# Side-chain swaps in a minibinder for a HigA family antidote protein

The only tyrosine in the target's binding site sits on a helix, just ahead of a leucine and a row of acidic side chains. The site also takes in the target's N-terminal stretch and a patch of isoleucine and leucine farther along the chain. The target is an addiction module antidote protein of the HigA family, from Prevotellaceae.

Target sequence: MITLKDVDPNMIANNLTPQHVSAPGYLLADEIAERGITVERFAQLTGIDAESLRGIIDGQAPITPAHAMIFEAALGIRANIWLGLQADYDMQKERSNKSFVERLRSIRKIAAVL

The binder has 78 residues. Its first helix follows the target's N-terminal stretch, while its second and third helices meet the acidic helix.

Starting design: SANLSEREIIALAYLRNAISLEEDEGIPVEISPEDLEELYSIVRDLYDRYIRGGEPAPPPVLALIINSYRFAKKKLAQ

Backbone model:
């Protein structure tokens, strides 16, 4: 039985956030696989070319609003889930860019003295 | 906001920590088959309700539900 002793105290109540955010194409890959359909079949059903879908699954291309609306229609997972996952991933990538983070600190210093 | 039971909160918190240990630190987490079955049952229900079923939750909680479900499935396959 899993108990409170087995969990990080900082995760209790209001701090249920993931440590890392992966590119959301994994969700697409998982969902179509669980339904027993191939990327090629999903491409036929949605009108999105298979290369574009593979780019999303591999993390090489973003999920756009049009994609998210199509995925909701095809899979029943709300468009805002797809877009929120994509936004979280994009934000995490930017936060790991040290030169960009330093630029943000510079901007904050300038804004603070305006 | 999400309406999570105490047991659901414990399961998500446990799996978040397990994911961090394995994926960020490379430390294997050993989970008994009994505990893994319980964890999977909980997060599968959360996934069905929130991701497939449309119950509202803050985006970070939705992401944690997805990550926890994927991790538990991967562990069961091992």
């Amino acid at each position: 039985m899993i108990t409170l002793k087995d969990v990080d105290p900082n995760m209790i109540a209001n701090n249920l956030t993931p440590q890392h955010v992966s590119a959301p194409g994994y969700l697409l890959a998982d969902e179509i696989a669980e339904r027993g359909i191939t990327v090629e079949r999903f491409a036929q059903l949605t009108g999105i070319d298979a290369e574009s879908l593979r780019g999303i699954i591999d993390g090489q291309a973003p999920i756009t609003p049009a994609h998210a609306m199509i995925f909701e229609a095809a899979l029943g997972i709300r468009a805002n889930i797809w877009l929120g996952l994509q936004a979280d991933y994009d934000m995490q990538k930017e936060r790991s860019n040290k030169s960009f983070v330093e630029r943000l600190r510079s901007i904050r210093k300038i804004a603070a003295v305006l | 906001s999400a309406n999570l039971s105490e047991r659901e909160i414990i399961a998500l918190a446990y799996l978040r920590n397990a994911i961090s240990l394995e994926e960020d630190e490379g430390i294997p987490v050993e989970i008994s088959p009994e505990d893994l079955e319980e964890l999977y049952s909980i997060v599968r229900d959360l996934y069905d309700r929130y991701i497939r079923g449309g119950e509202p939750a803050p985006p970070p909680v939705l992401a944690l539900i997805i990550n926890s479900y994927r991790f538990a499935k991967k562990k069961l396959a091992q």

All structures and binding outcomes here come from computation, not measurement. Each design is made from the best one so far, called the parent, and is compared with it.

(1) The first design combines Y50F and I51S in binder helix 2. In the parent, the Y50 backbone hydrogen-bonds to target R78, and I51 rests against target I77. After these swaps, the binder is predicted to hold the target far more loosely than the parent does. The complex cannot be modelled with confidence, so the new contacts are unknown. Serine plausibly gives up a useful hydrophobic contact, but the two swaps cannot be judged separately. Both are dropped.

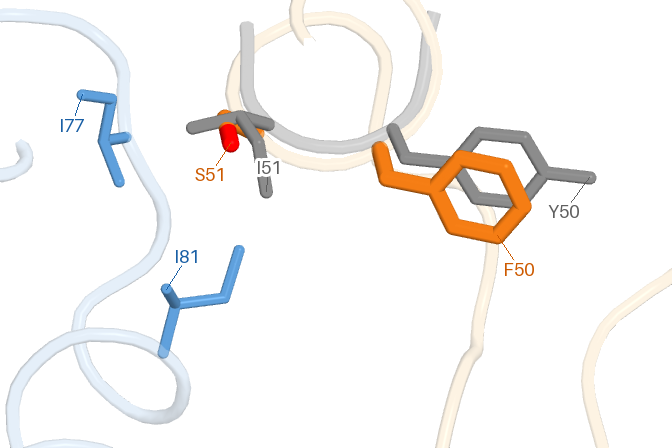
Binder swaps Y50F and I51S near target I77 and I81, with old side chains in gray, new ones in orange and target residues in blue. Here and below, any dashes link polar atoms that lie close in one sampled model; only those that persist from model to model count as bonds in the text.

(2) S20Y replaces a helix 1 serine that touches target Q19. If this swap goes ahead, the parent is expected to be roughly matched as a binder. The tyrosine also lies against Q19, and binder R16 and P59 pick up contacts with target P18 and G84, respectively. These additions bring no clear benefit, and the serine stays.

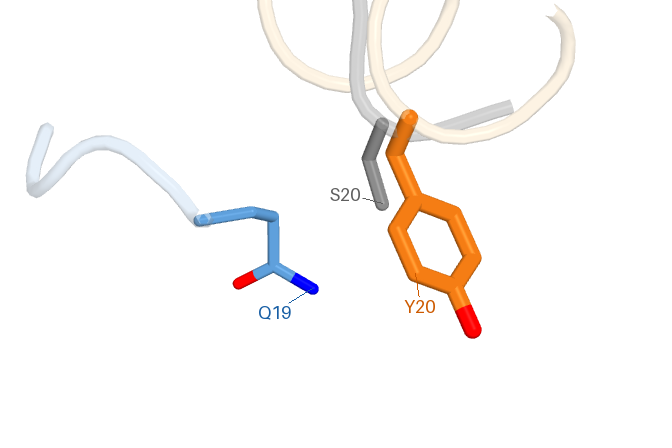
Binder swap S20Y beside target Q19.

(3) Y14F removes the hydroxyl from a helix 1 tyrosine that lies against target I2 and D6. Modelled with the target, this design shows essentially no change in affinity. The phenylalanine meets target V7 instead, which suggests that neither the hydroxyl nor the ring's exact partners matter much. The parent stands.

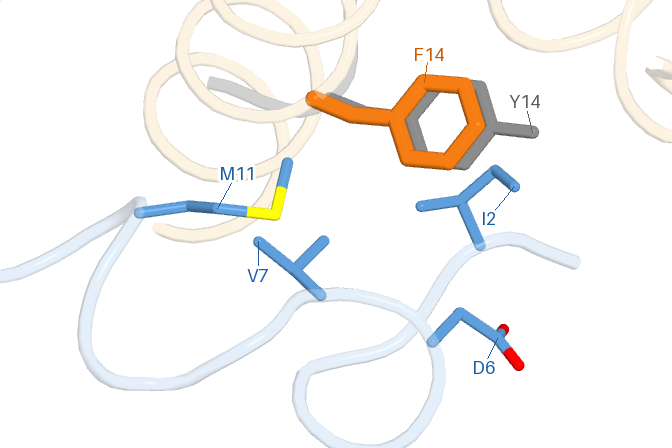
Binder swap Y14F with target I2, D6, V7 and M11.

(4) Y47F makes the same chemical change in helix 2, where the tyrosine leans on target L27 and E31 and hydrogen-bonds to E31. After the swap, the binder's predicted hold is looser than the parent's. The ring keeps both neighbours, but the hydrogen bond is gone, as is the salt bridge from binder R52 to target E34. The hydroxyl probably helps to fix helix 2 against the acidic surface. Y47 is retained.

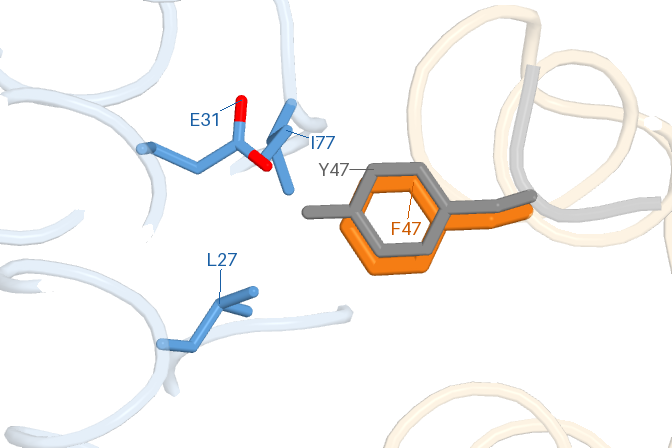
Binder swap Y47F with target L27, E31 and I77.

(5) R16N in helix 1 comes together with Y69K in helix 3. R16 touches target M11 and Q19 and hydrogen-bonds to Q19 and the T17 backbone, while Y69 hydrogen-bonds to target E34. With both swaps in place, the parent is predicted to be outperformed. N16 keeps only the M11 contact, K69 forms a salt bridge with E34, and binder P59 and P60 reach target D88. A positive charge should suit the acidic helix, though neither swap can be credited alone. This design becomes the parent.

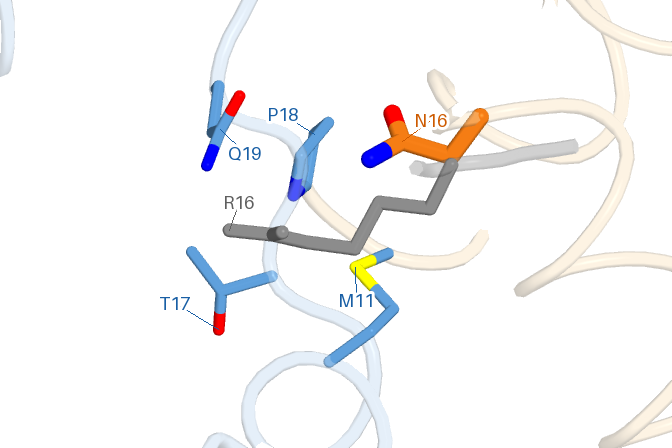
Binder swap R16N with target M11, T17, P18 and Q19.

(6) R7P alters an arginine early in helix 1 that, in the current parent, hydrogen-bonds to the backbone of target I2. The computed result is no appreciable change in affinity. Proline makes no lasting contact with the target, while binder N16 gains target P18 and binder I19 gains target H20. Proline is often tolerated near the start of a helix, which may apply here. The swap is not kept.

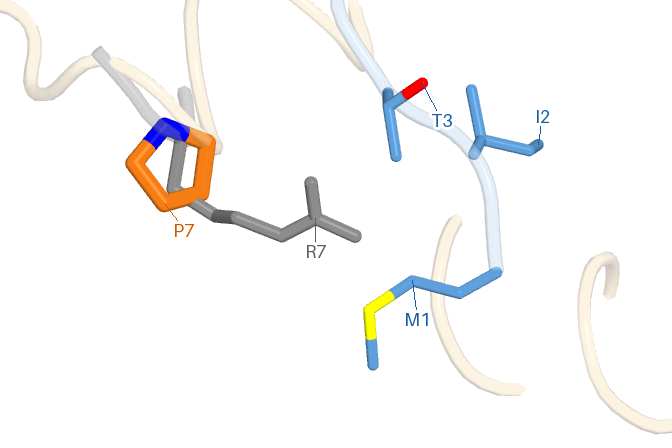
Binder swap R7P near target M1, I2 and T3.

(7) L21I changes a helix 1 leucine that has no persistent contact with the target. After this swap, the modelled binder holds on about as tightly as the parent. The isoleucine also stays clear of the target, so an exchange of similar side chains presumably has little to act on. The parent is unchanged.

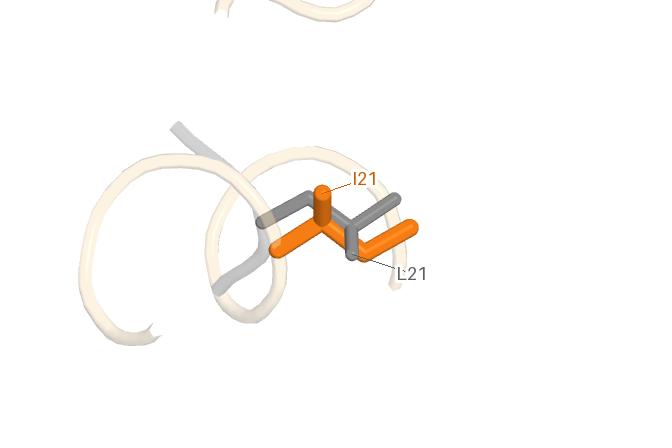
Binder swap L21I, with no target residue near enough to be drawn.

(8) L62V shortens a helix 3 side chain that sits against target I81. If the swap is made, the design is expected to outperform the parent. Valine still meets I81. Elsewhere, binder N16 now touches target P18 and hydrogen-bonds to the backbone of T17 and Q19, while binder P59 and P60 give up their contacts around target D88. The smaller residue may let the binder settle in a way that favors the T17 to Q19 loop. L62V is carried forward.

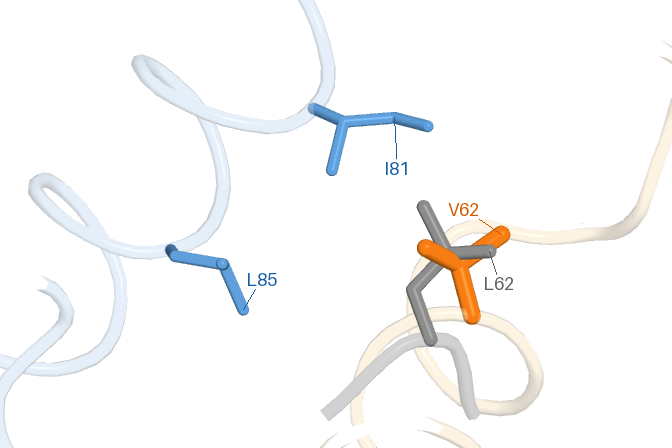
Binder swap L62V with target I81 and L85.

(9) A13M lengthens a helix 1 residue that touches target M11. Assessed against the target, the design has about the same predicted affinity as the parent. The methionine reaches target I12, but binder Y14 loses target D6 and binder N16 loses target M11. The longer chain appears to trade some contacts for another, and the alanine stays.

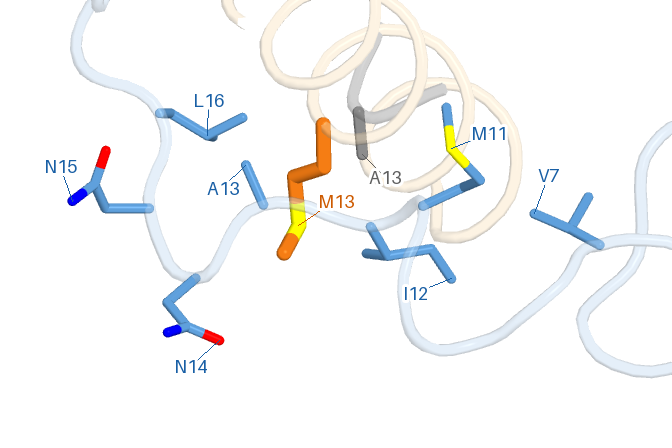
Binder swap A13M among target residues including V7, M11, I12 and L16.

(10) Y14T puts a small, branched residue in place of the helix 1 ring that contacts target I2 and D6. After the swap, the binder is predicted to grip about as firmly as the parent. Threonine only grazes target V7, and several other helix 1 contacts lapse. Together with Y14F, this suggests that position 14 contributes little despite lying at the interface. The parent remains.

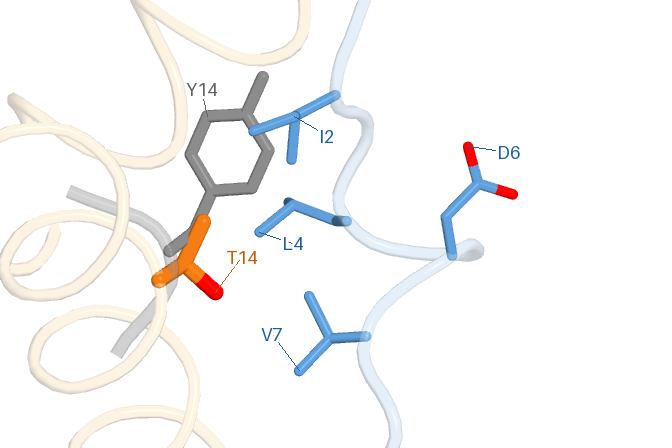
Binder swap Y14T with target I2, L4, D6 and V7.

(11) N16V is paired with K73L. N16 touches target M11 and P18 and bonds to the backbone of T17 and Q19, while K73 in helix 3 forms salt bridges with target D30 and E34. If both swaps go ahead, the parent is predicted to be the better binder by far. Neither new residue keeps a stable contact, although binder R70 gains a bridge to D30. Hydrocarbon side chains cannot replace the lost polar bonds, which probably explains the result, but each swap's share is unknown. Both are discarded.

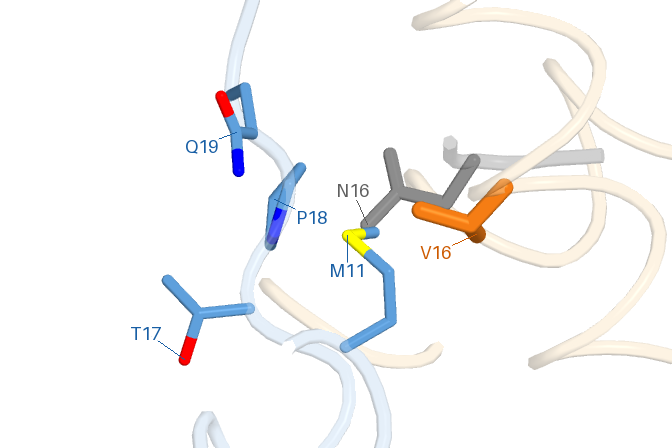
Binder swap N16V with target M11, T17, P18 and Q19.

(12) R7M replaces the helix 1 arginine that touches target M1 and bonds to the I2 backbone. The design shows no real change in computed affinity. Methionine only brushes I2, and a few helix 1 contacts fade as the backbone of binder E55 gains a hydrogen bond to target R78. As with proline, the arginine's bond seems dispensable. The swap is not adopted.

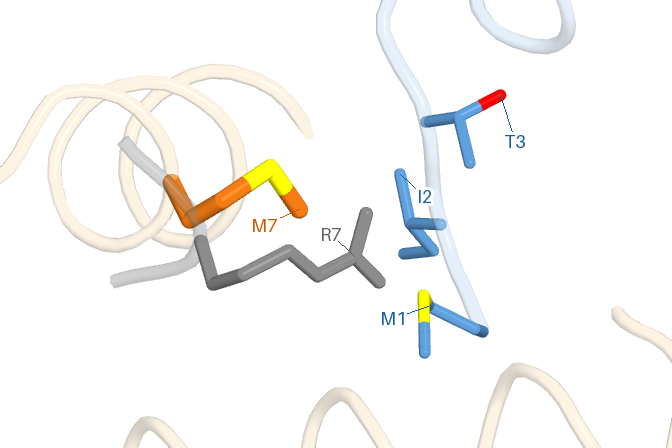
Binder swap R7M near target M1, I2 and T3.

(13) L64V shortens a helix 3 leucine that rests on target L16. After this swap, the binder is expected to hold on more loosely than the parent. Valine contacts target P18 and V21 instead, leaving L16 to binder V61. Farther away, binder Y47 loses target L27 and binder R44 loses its salt bridge to target E34. Leucine's reach may be needed to seat the helices properly, and L64 is retained.

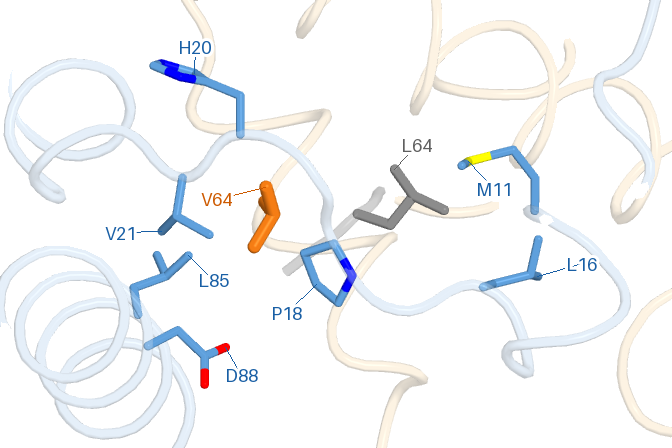
Binder swap L64V among target residues including L16, P18 and V21.

(14) L4M and Y47K are made together. L4, in a binder loop, only skims target L16, while Y47 lies against target L27 and E31 and hydrogen-bonds to E31. With these swaps, the parent is predicted to remain much the stronger binder. M4 is as peripheral as the leucine was. K47 forms salt bridges with target D30, E31 and E34 but leaves L27, and helix 1 sheds contacts. Given Y47F, loss of the tyrosine is the likelier cause, although it is not isolated here. Neither swap is kept.

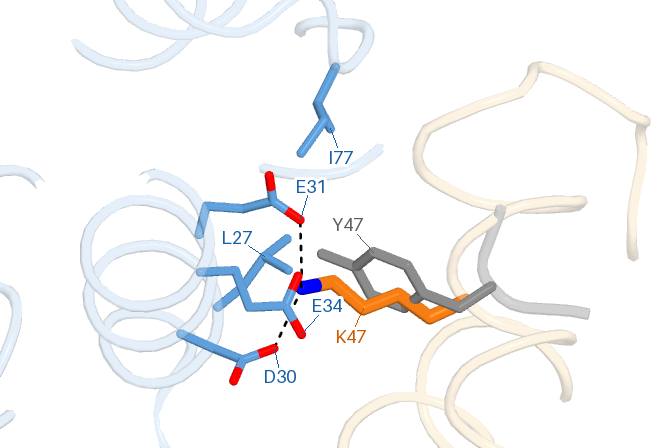
Binder swap Y47K with target L27, D30, E31, E34 and I77.

(15) I10V trims a helix 1 isoleucine that nestles against target I2, T3 and L4. Modelled against the target, the design neither gains nor loses appreciable affinity. Valine keeps L4 and picks up target V7, so a slightly smaller hydrophobic residue apparently serves as well. The parent keeps I10.

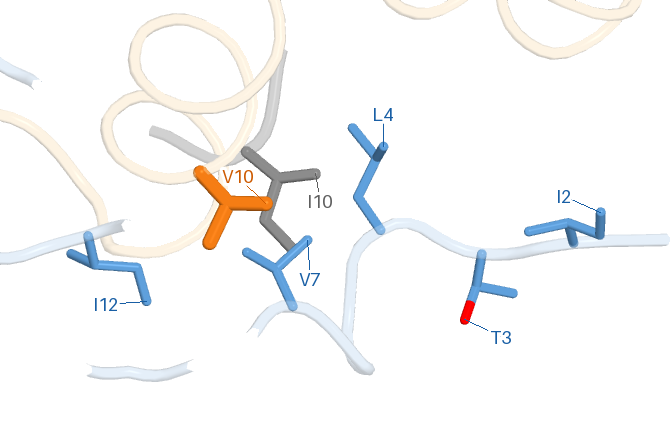
Binder swap I10V with target I2, T3, L4, V7 and I12.

(16) K69R exchanges one positive residue for another in helix 3, where the lysine now bridges target D30 and E34. After the swap, the predicted grip is weaker than the parent's. Arginine pairs with E34 alone, binder R44 loses its own bridge to E34, and binder N67 loses a hydrogen bond to target S22. The bulkier charged group may fit this cluster less well than lysine's compact amine. K69 stays.

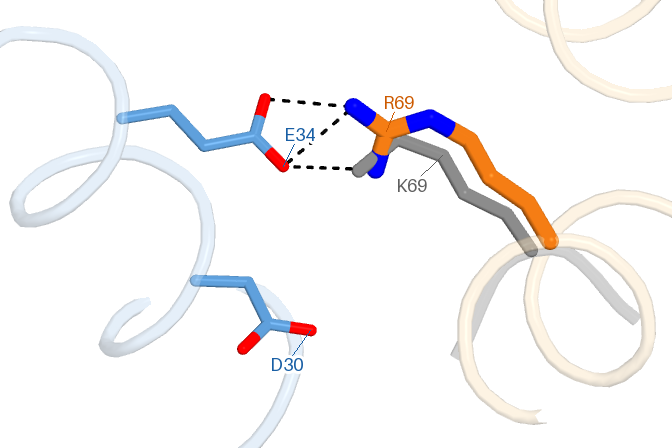
Binder swap K69R with target D30 and E34.

(17) D24S changes a helix 1 aspartate that both touches and hydrogen-bonds to target H20. If it goes ahead, the design is expected to match the parent. Serine preserves the hydrogen bond, which suggests that H20 does not require a negatively charged partner. The parent is retained.

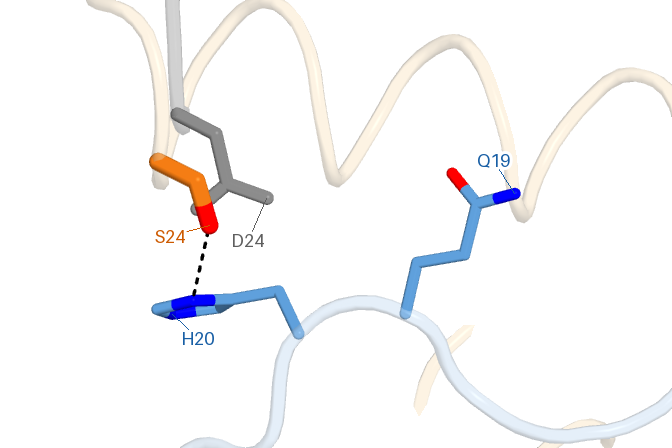
Binder swap D24S with target Q19 and H20.

(18) S20Y is made again, now in a parent carrying R16N, L62V and Y69K, where the serine touches and hydrogen-bonds to target Q19. The computed result is a gain in affinity. Tyrosine lies against Q19 without the hydrogen bond, and the contacts alone do not explain the improvement. Since the same swap is neutral in design 2, its value seems to depend on the intervening changes. S20Y is kept.

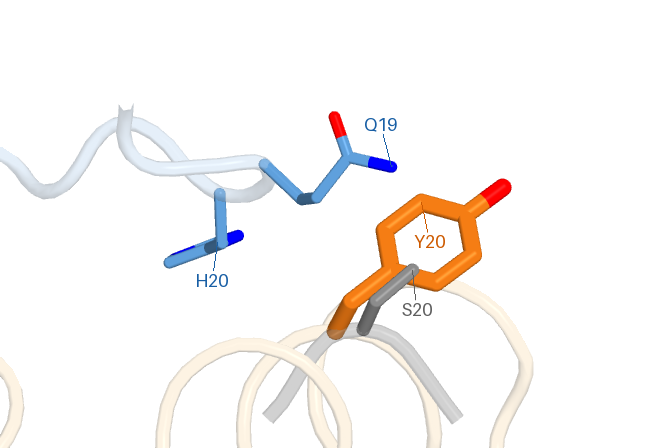
Binder swap S20Y with target Q19 and H20.

Design 18 is the best overall, carrying R16N, S20Y, L62V and Y69K. Its interface is modelled with confidence, and it is predicted to bind far better than the starting design.

Final design: SANLSEREIIALAYLNNAIYLEEDEGIPVEISPEDLEELYSIVRDLYDRYIRGGEPAPPPVVALIINSKRFAKKKLAQ

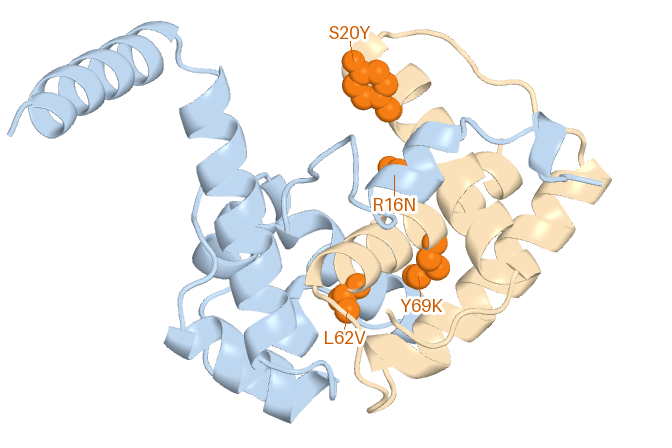
The whole final complex, with the target in pale blue, the binder in pale orange and the side chains that differ from the start as orange spheres.

At the target's acidic helix, the predictions favor a tyrosine at binder position 47, with its ring against target L27 and its hydroxyl available to E31. They also favor lysines at binder positions 69 and 73, facing target D30 and E34, though the evidence for 73 comes from a paired swap. Charge alone appears insufficient: arginine at 69 and the design with lysine at 47 both lose predicted affinity despite forming salt bridges.

Along the target's T17 to Q19 loop, the favored binder has an asparagine at 16 to bond with the backbone and, once the other retained swaps are present, a tyrosine at 20. Hydrophobic size is specific to each position, with valine preferred at 62 against target I81 and leucine at 64 against target L16. Isoleucine at 51, against target I77, is probably worth keeping along with binder Y50.

Binder positions 7, 10, 13, 14, 21 and 24 tolerate the swaps tried, without predicted gain. The predictions argue against removing the Y47 hydroxyl, shortening L64, combining Y50F with I51S, or making positions 16 and 73 hydrophobic together.